# Designing a minibinder against ribosomal protein bL17

This site on bacterial large ribosomal subunit protein bL17 posed a mixed chemical problem: a binder had to cover exposed hydrophobic side chains while accommodating the arginines and lysines around them. All structures and binding effects described here were computed, not measured.

Target sequence: MRHNKKKITLGREKKPREAMFRNLAQSLILHGNIRTTQAKAKALRGVIEPLITIAKKADGLTARRQIQAVLYTDEAINKLVKEVGSKYKDRQGGYTRVIKLPPRKNDGALMARIELV

Starting binder, 65 residues: DIERLKRRIARLEYRISVLKAKISYIEEYGDPESEEYHNLVVALLQTKMLAQKLKNKVEELEAAQ

Here is the predicted structure of the unmutated complex.
């Protein structure tokens, strides 16, 4: 039982919350909707909207490089560029919808479903 | 205007380092479920995307020389 809360070791450093938002963005792209807190859903729009705007461009290599600053799986990147970007070609923003859900039972957290429109 | 773009990239990379430091501070001593924390992480990712956009432009211009 070694306590090391204060000790940071190489290879054991926990991922920053940046990784959480990157994972949420990938899940939204891959599945079309996700459930999370209202706060995270609101914040996630700030990541997703630019990604879709970039994906709408027909500049494959440079668009992918920009997208790779956020997304890291080929599956998510390919779906964003090949399917999602094309879907929203004629839309200027507003690519997501946030739907309020009932509060979470044990702590009353404000929940939402964010989905691609 | 390659040199102007490089100066902008340097400024964005400095902002990235500042954002990372603020994020790390909240992870250690604050509330990483706060709106402030979420906004900092989003700003970091947006700044990374912009920095990469400018780097792509510099690479394109240098290749055309």
């Amino acid at each position: 039982m070694r306590h090391n809360k204060k000790k940071i070791t190489l290879g054991r450093e926990k991922k920053p919350r940046e990784a959480m938002f990157r994972n949420l963005a990938q899940s939204l792209i891959l599945h079309g909707n996700i459930r999370t807190t209202q706060a995270k859903a609101k914040a996630l729009r700030g990541v997703i909207e630019p990604l879709i705007t970039i994906a709408k461009k027909a500049d494959g290599l440079t668009a992918r490089r920009q997208i790779q600053a956020v997304l890291y799986t080929d599956e998510a990147i390919n779906k964003l560029v090949k399917e999602v970007g094309s879907k929203y070609k004629d839309r200027q923003g507003g690519y997501t919808r946030v739907i309020k859900l009932p509060p979470r039972k044990n702590d009353g957290a404000l929940m939402a479903r964010i989905e691609l429109v | 205007d390659i040199e102007r773009l490089k100066r902008r990239i340097a400024r964005l990379e400095y902002r990235i380092s500042v954002l990372k430091a603020k994020i790390s501070y909240i992870e250690e001593y604050g509330d990483p479920e706060s709106e402030e924390y979420h906004n900092l992480v989003v700003a970091l990712l947006q700044t990374k995307m912009l920095a990469q956009k400018l780097k792509n432009k510099v690479e394109e211009l240098e290749a055309a020389q």

The binder laid its second helix across target Phe21, Val47 and Val70, while its first helix and connecting loop reached target Arg17. Each variant was made from the best design so far, called the parent.

## The second helix and its neighbors

Changing methionine 49 to histidine and glutamate 59 to glutamine reduced predicted binding. Binder Met49 had rested against target Pro50, Leu51 and Val70, and Glu59 had formed a salt bridge with target Arg65. The variant could not be placed reliably, so lost hydrophobic and ionic contacts were only plausible causes.

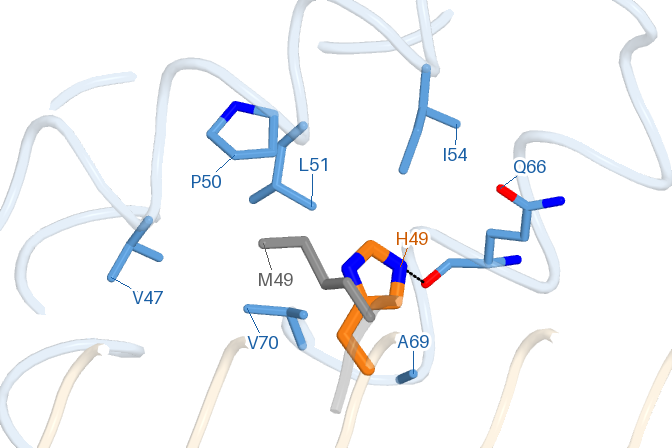
Methionine 49 to histidine (old side chain gray, new orange) near target Pro50, Leu51 and Val70 (blue). These views use one predicted model apiece and draw its polar contacts as dashes; the discussion ignores those that don't recur across predictions.

Lysine 20 to arginine, histidine 38 to methionine and lysine 48 to arginine improved predicted binding and were carried forward. Binder Arg20, on the first helix, took over the salt bridge to target Glu18 from position 48, while Arg48 hydrogen-bonded to the backbone of target Ala69. Met38 kept contact with target Phe21 and Lys40. No single substitution could be credited.

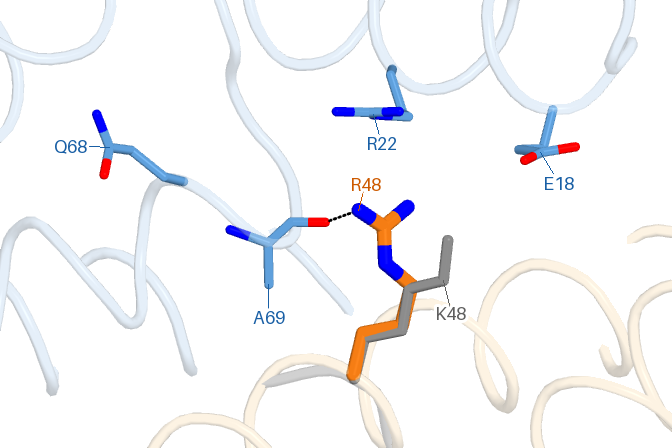
Lysine 48 to arginine, with target Glu18, Arg22 and Ala69.

Predicted affinity decreased with arginine 20 to glutamate, valine 42 to alanine and glutamate 59 to aspartate. Both new acids found partners, target Lys15 and Arg65 respectively. However, the smaller Ala42 no longer reached target Gly46 and Val47, and Arg48 left target Ala69, losses that may have mattered more.

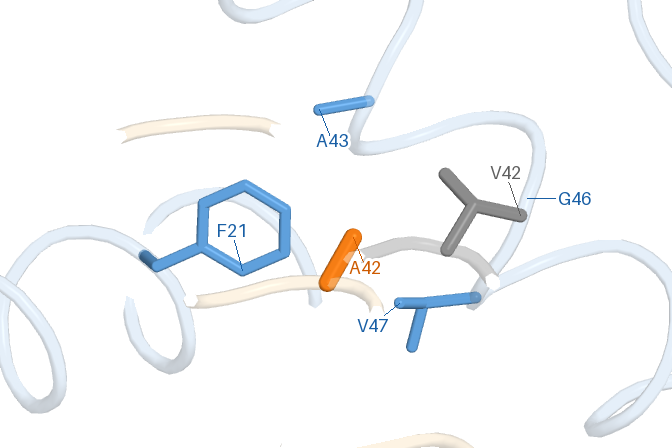
Valine 42 to alanine, with target Ala43, Gly46 and Val47.

## The charged rim and the hydrophobic center

Glutamate 27 to glutamine, glutamate 33 to tyrosine and lysine 53 to glutamate came out far behind in the prediction. In the binder's loop, Tyr33 exchanged a salt bridge with target Lys40 for contact with target Arg17, which Gln27 only grazed. Removing the positive charge near target Lys57 apparently could not offset losing two acids at the other end.

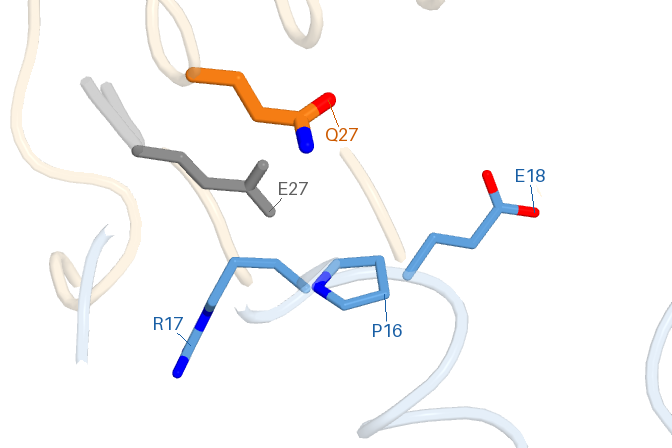
Glutamate 27 to glutamine, with target Pro16 and Arg17.

Glutamate 35 to serine, asparagine 56 to phenylalanine and glutamate 59 to arginine were computed to be unfavorable. The second helix lost salt bridges at both ends, to target Lys42 and Arg65, and binder Arg59 now faced a like charge. Phe56 touched target Leu61 but could not reproduce asparagine's hydrogen bond to the backbone of target Thr62.

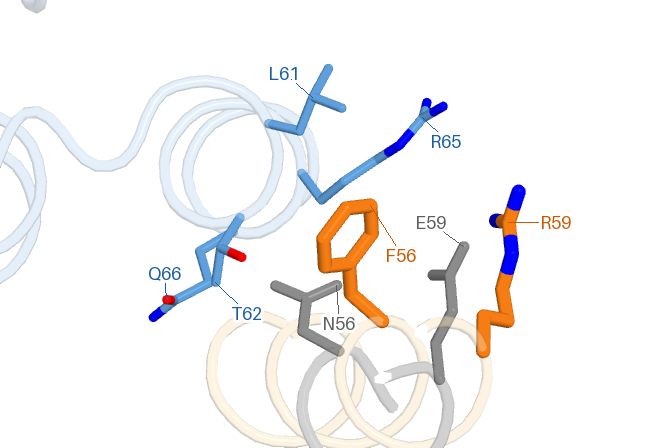
Asparagine 56 to phenylalanine and glutamate 59 to arginine, with target Thr62 and Arg65.

With arginine 20 to glutamine, glutamate 27 to alanine and glutamate 33 to serine, predicted binding was greatly reduced. These positions had engaged target Glu18, Arg17 and Lys40, respectively. None of the shorter, neutral replacements held a steady contact, suggesting that reach and charge mattered here.

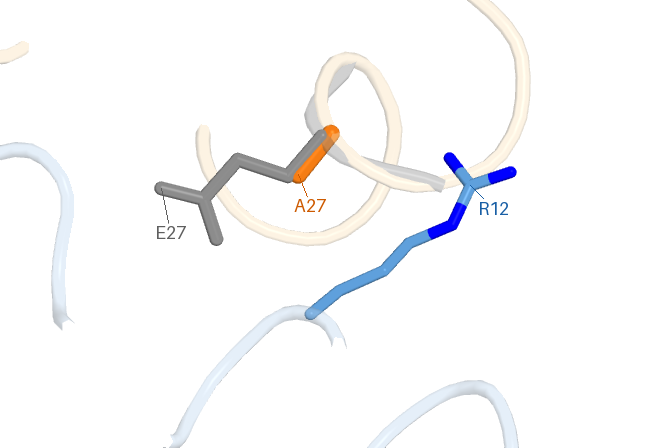
Glutamate 27 to alanine, with target Arg12 and the old binder overlaid on the new pose.

Glutamate 33 to leucine and methionine 49 to tryptophan were expected to hurt substantially. No dependable binding arrangement emerged. Leucine could not form the salt bridge with target Lys40, and the rigid indole may have fitted poorly against target Pro50, Leu51 and Val70.

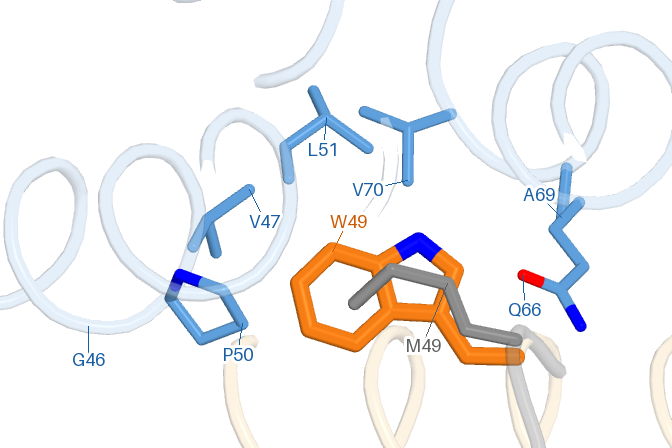
Methionine 49 to tryptophan, with target Pro50, Leu51 and Val70.

Predicted affinity decreased sharply for glutamate 27 to leucine, valine 41 to threonine and asparagine 56 to tyrosine. The parent's residues had met target Arg17, Phe21 and Thr62, respectively. A hydroxyl beside the target's aromatic ring may have been costly, but the complex was too uncertain to show this.

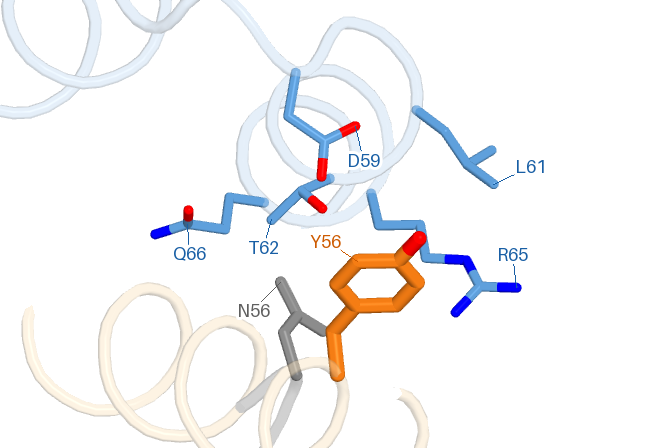
Asparagine 56 to tyrosine, with target Leu61, Thr62 and Arg65.

Isoleucine 23 to lysine with methionine 38 to glycine was computed to be strongly unfavorable. Binder Ile23 had made no steady contact, whereas Met38 had lain against target Phe21 and Lys40. Glycine removed that side chain and may have loosened the helix, although the variant's placement was unresolved.

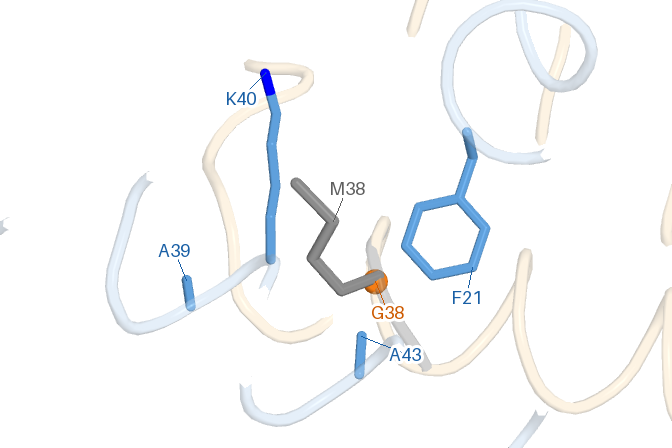
Methionine 38 to glycine, overlaid on the parent's pose, with target Phe21 and Lys40.

Glutamate 27 to glycine, leucine 44 to glutamine and asparagine 56 to tyrosine reduced predicted binding. Binder positions 27 and 44 nearly lost touch with target Arg17 and Glu18. Tyr56 spread over target Leu61, Thr62 and Arg65 but gave up the backbone hydrogen bond, so broader contact there did not rescue the combination.

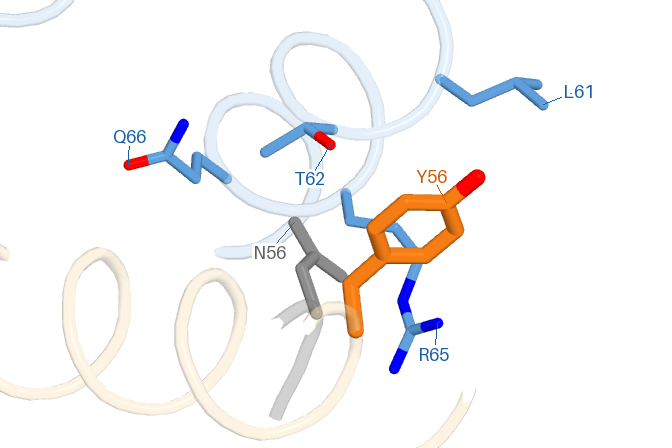
Asparagine 56 to tyrosine, beside target Leu61, Thr62, Arg65 and Gln66.

The variant with glutamate 33 to threonine, asparagine 56 to leucine and glutamate 59 to aspartate came out behind in the prediction. Salt bridges to target Lys40 and Arg65 disappeared, as did the hydrogen bond to target Thr62. Binder Asp59 had reached its partner in an earlier variant, so its shortness alone did not explain that loss.

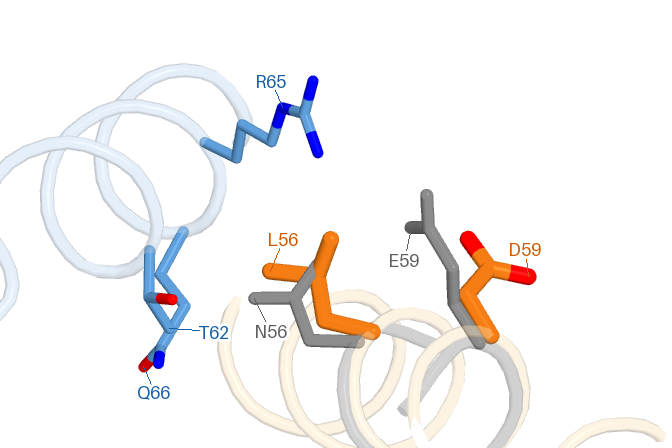
Asparagine 56 to leucine and glutamate 59 to aspartate, with target Thr62 and Arg65.

## The surface around target Phe21 and Val47

Glutamate 27 to alanine, valine 42 to methionine and leucine 45 to alanine were expected to hurt. Binder Leu45 had spanned target Phe21, Arg22, Val47 and Val70, of which alanine reached only Val47. Ala27 lost target Arg17. Met42 retained valine's partners, making the two truncations the likelier cause.

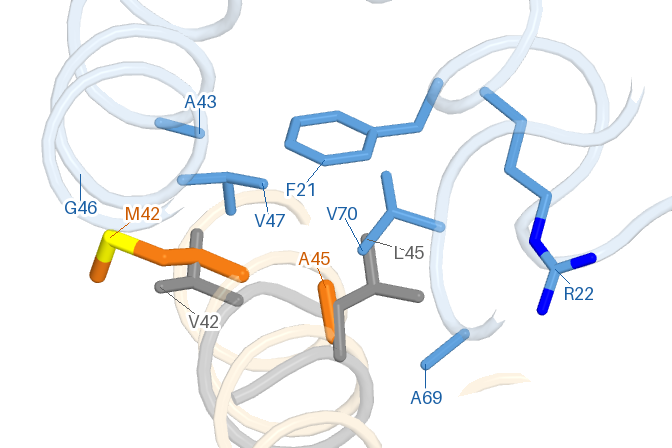
Valine 42 to methionine and leucine 45 to alanine, with target Phe21, Val47 and Val70.

Predicted binding was much reduced by glutamate 27 to tyrosine, leucine 45 to asparagine and glutamate 59 to alanine. There was no trustworthy complex to interpret. A polar amide probably suited the hydrophobic center poorly, and the acids facing target Arg17 and Arg65 were also gone.

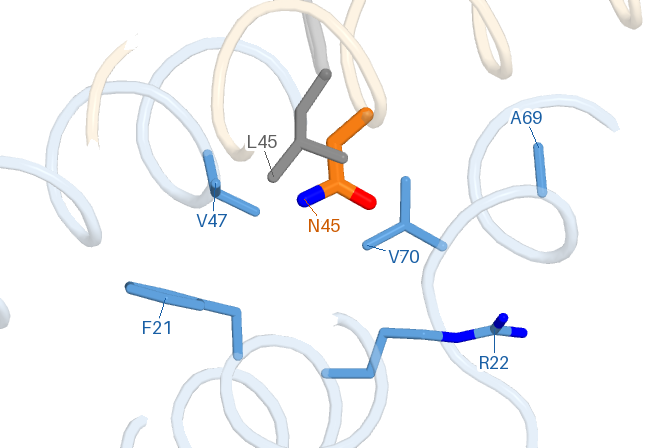
Leucine 45 to asparagine, with target Phe21, Val47 and Val70.

Arginine 48 to phenylalanine and methionine 49 to isoleucine decreased predicted affinity greatly. Binder Phe48 merely brushed target Ala69 and Val70, without arginine's backbone hydrogen bond. Ile49 kept methionine's partners, so the contacts only partly explained so large a drop.

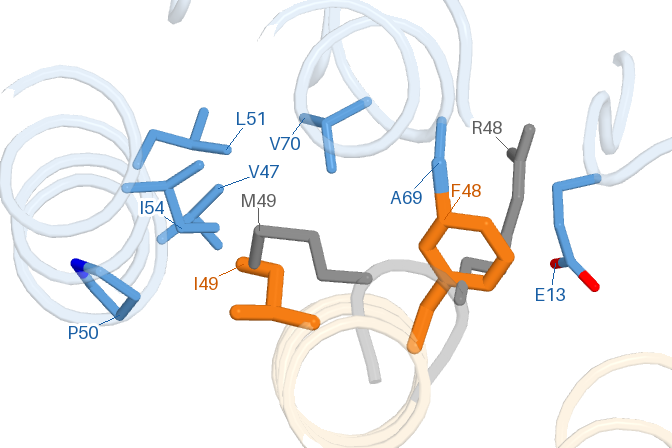
Arginine 48 to phenylalanine and methionine 49 to isoleucine, with target Pro50, Ala69 and Val70.

Valine 42 to proline with glutamate 59 to glycine was computed to be unfavorable. Binder Pro42 still met target Ala43 and Val47, but Phe21 of the target now touched it instead of Leu45, and the salt bridge to target Arg65 vanished. Both new residues tend to destabilize helices, which may have contributed.

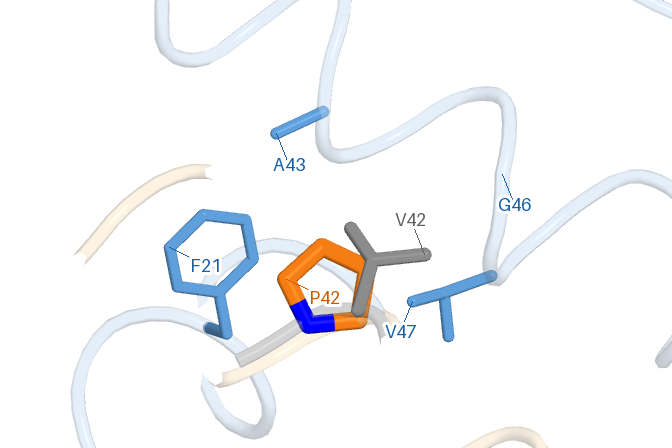
Valine 42 to proline, with target Phe21, Ala43 and Val47.

Tyrosine 37 to glutamine and leucine 45 to phenylalanine increased predicted affinity, giving a new parent. Binder Phe45 kept leucine's partners and added target Glu18, perhaps filling the center more fully. Gln37 settled against target Arg17, which tyrosine had only skimmed, and that arginine also gained contact with binder Ile23 and a salt bridge with Glu27. Either substitution could have outweighed the contacts lost at target Pro50 and Ala69.

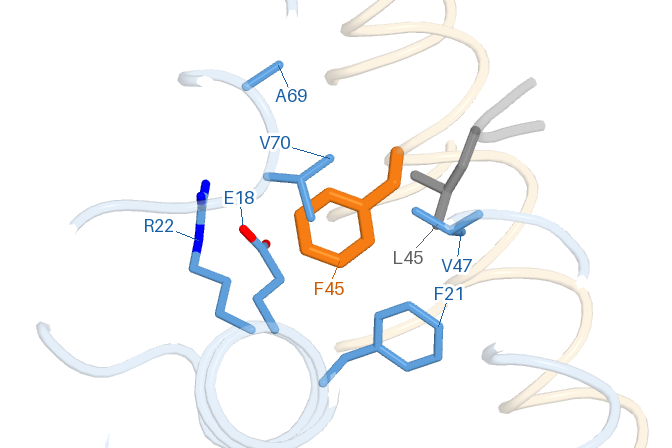
Leucine 45 to phenylalanine, with target Glu18, Phe21, Val47 and Val70.

## The stretch from target Arg17 to Gly46

Glutamine 37 to methionine, valine 42 to methionine and leucine 44 to methionine came out ahead in the prediction and were kept. Binder Met42 reached target Val47, which valine had not touched in this parent, while Met37 and Met44 stayed on target Arg17 and Glu18. Arg48 traded a salt bridge with target Glu18 for its earlier bond to target Ala69. Flexible nonpolar chains may have fitted more closely, though their contributions were not separated.

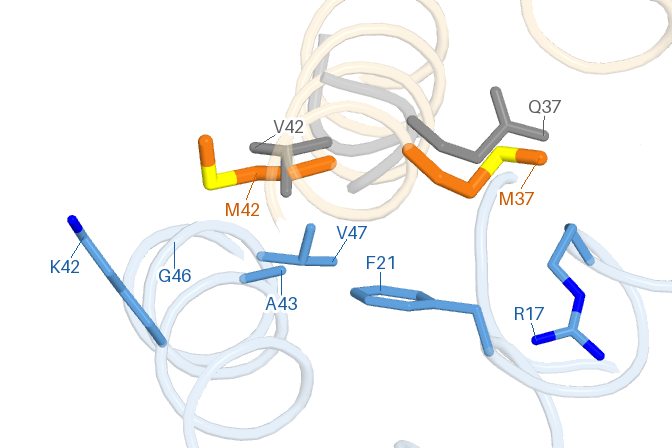
Glutamine 37 to methionine and valine 42 to methionine, with target Arg17, Ala43 and Val47.

Methionine 38 to serine, glutamine 46 to arginine and lysine 57 to methionine greatly reduced predicted binding. Binder Ser38 touched target Phe21 in place of Met20, Ala39 and Lys40. Arg46 lost glutamine's hydrogen bond to the backbone of target Gly46. Binder position 57 had no steady contact before or after.

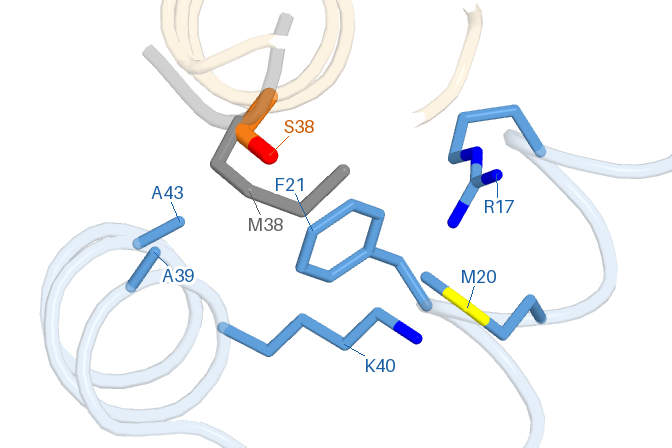
Methionine 38 to serine, with target Met20, Phe21, Ala39 and Lys40.

Combining methionine 38 to serine, methionine 44 to leucine and glutamine 46 to arginine was computed to be highly unfavorable. Binder Leu44 preserved contact with target Glu18, while the losses at positions 38 and 46 recurred. This implicated the shared pair of substitutions without distinguishing between them.

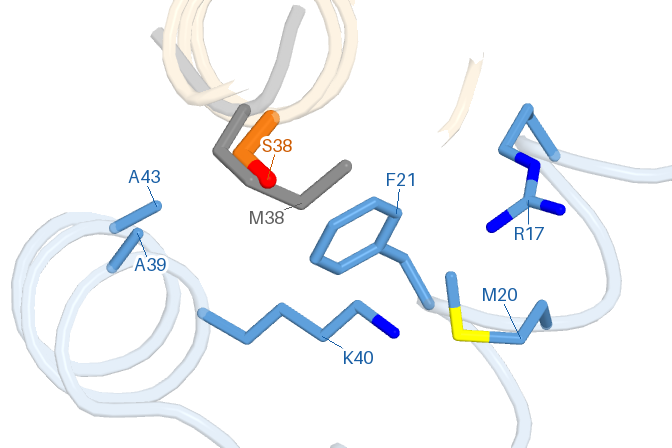
Methionine 38 to serine, near target Arg17, Met20, Phe21 and Lys40.

## The whole interface

The best design came from the variant that introduced methionines at 37, 42 and 44, and it also carried Arg20, Met38, Phe45 and Arg48. Its predicted binding was greatly improved over the start, and its interface was modelled with confidence.

Final sequence: DIERLKRRIARLEYRISVLRAKISYIEEYGDPESEEMMNLVMAMFQTRMLAQKLKNKVEELEAAQ

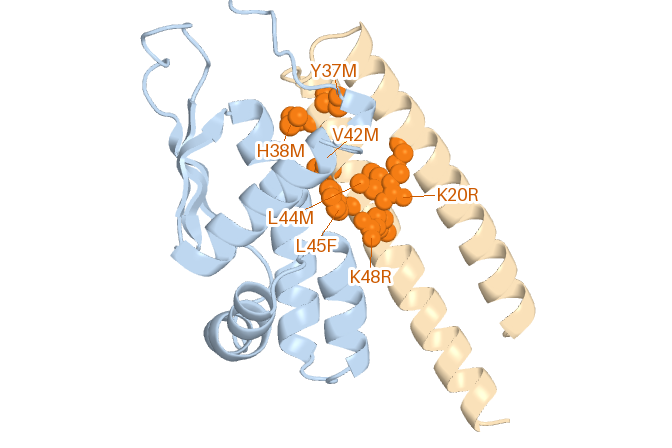
The final complex, with the target pale blue, the binder pale orange and side chains that differ from the start as orange spheres.

The predictions favored a substantial nonpolar face on the binder's second helix: Phe45 over target Phe21, Val47 and Val70, supported by Val41 and methionines at 37, 38, 42, 44 and 49. Around it they favored binder glutamates at 27, 33, 35 and 59 for target Arg17, Lys40, Lys42 and Arg65, and binder Arg20 for target Glu18. Binder Gln46, Arg48 and Asn56 supplied hydrogen bonds to the target's backbone.

Variants fell behind in the predictions when they shrank the central side chains or made them polar, removed rim acids, replaced the backbone-bonding residues, or put glycine or proline in a helix. Because substitutions always came in groups, these patterns were better supported than the choice at any one position.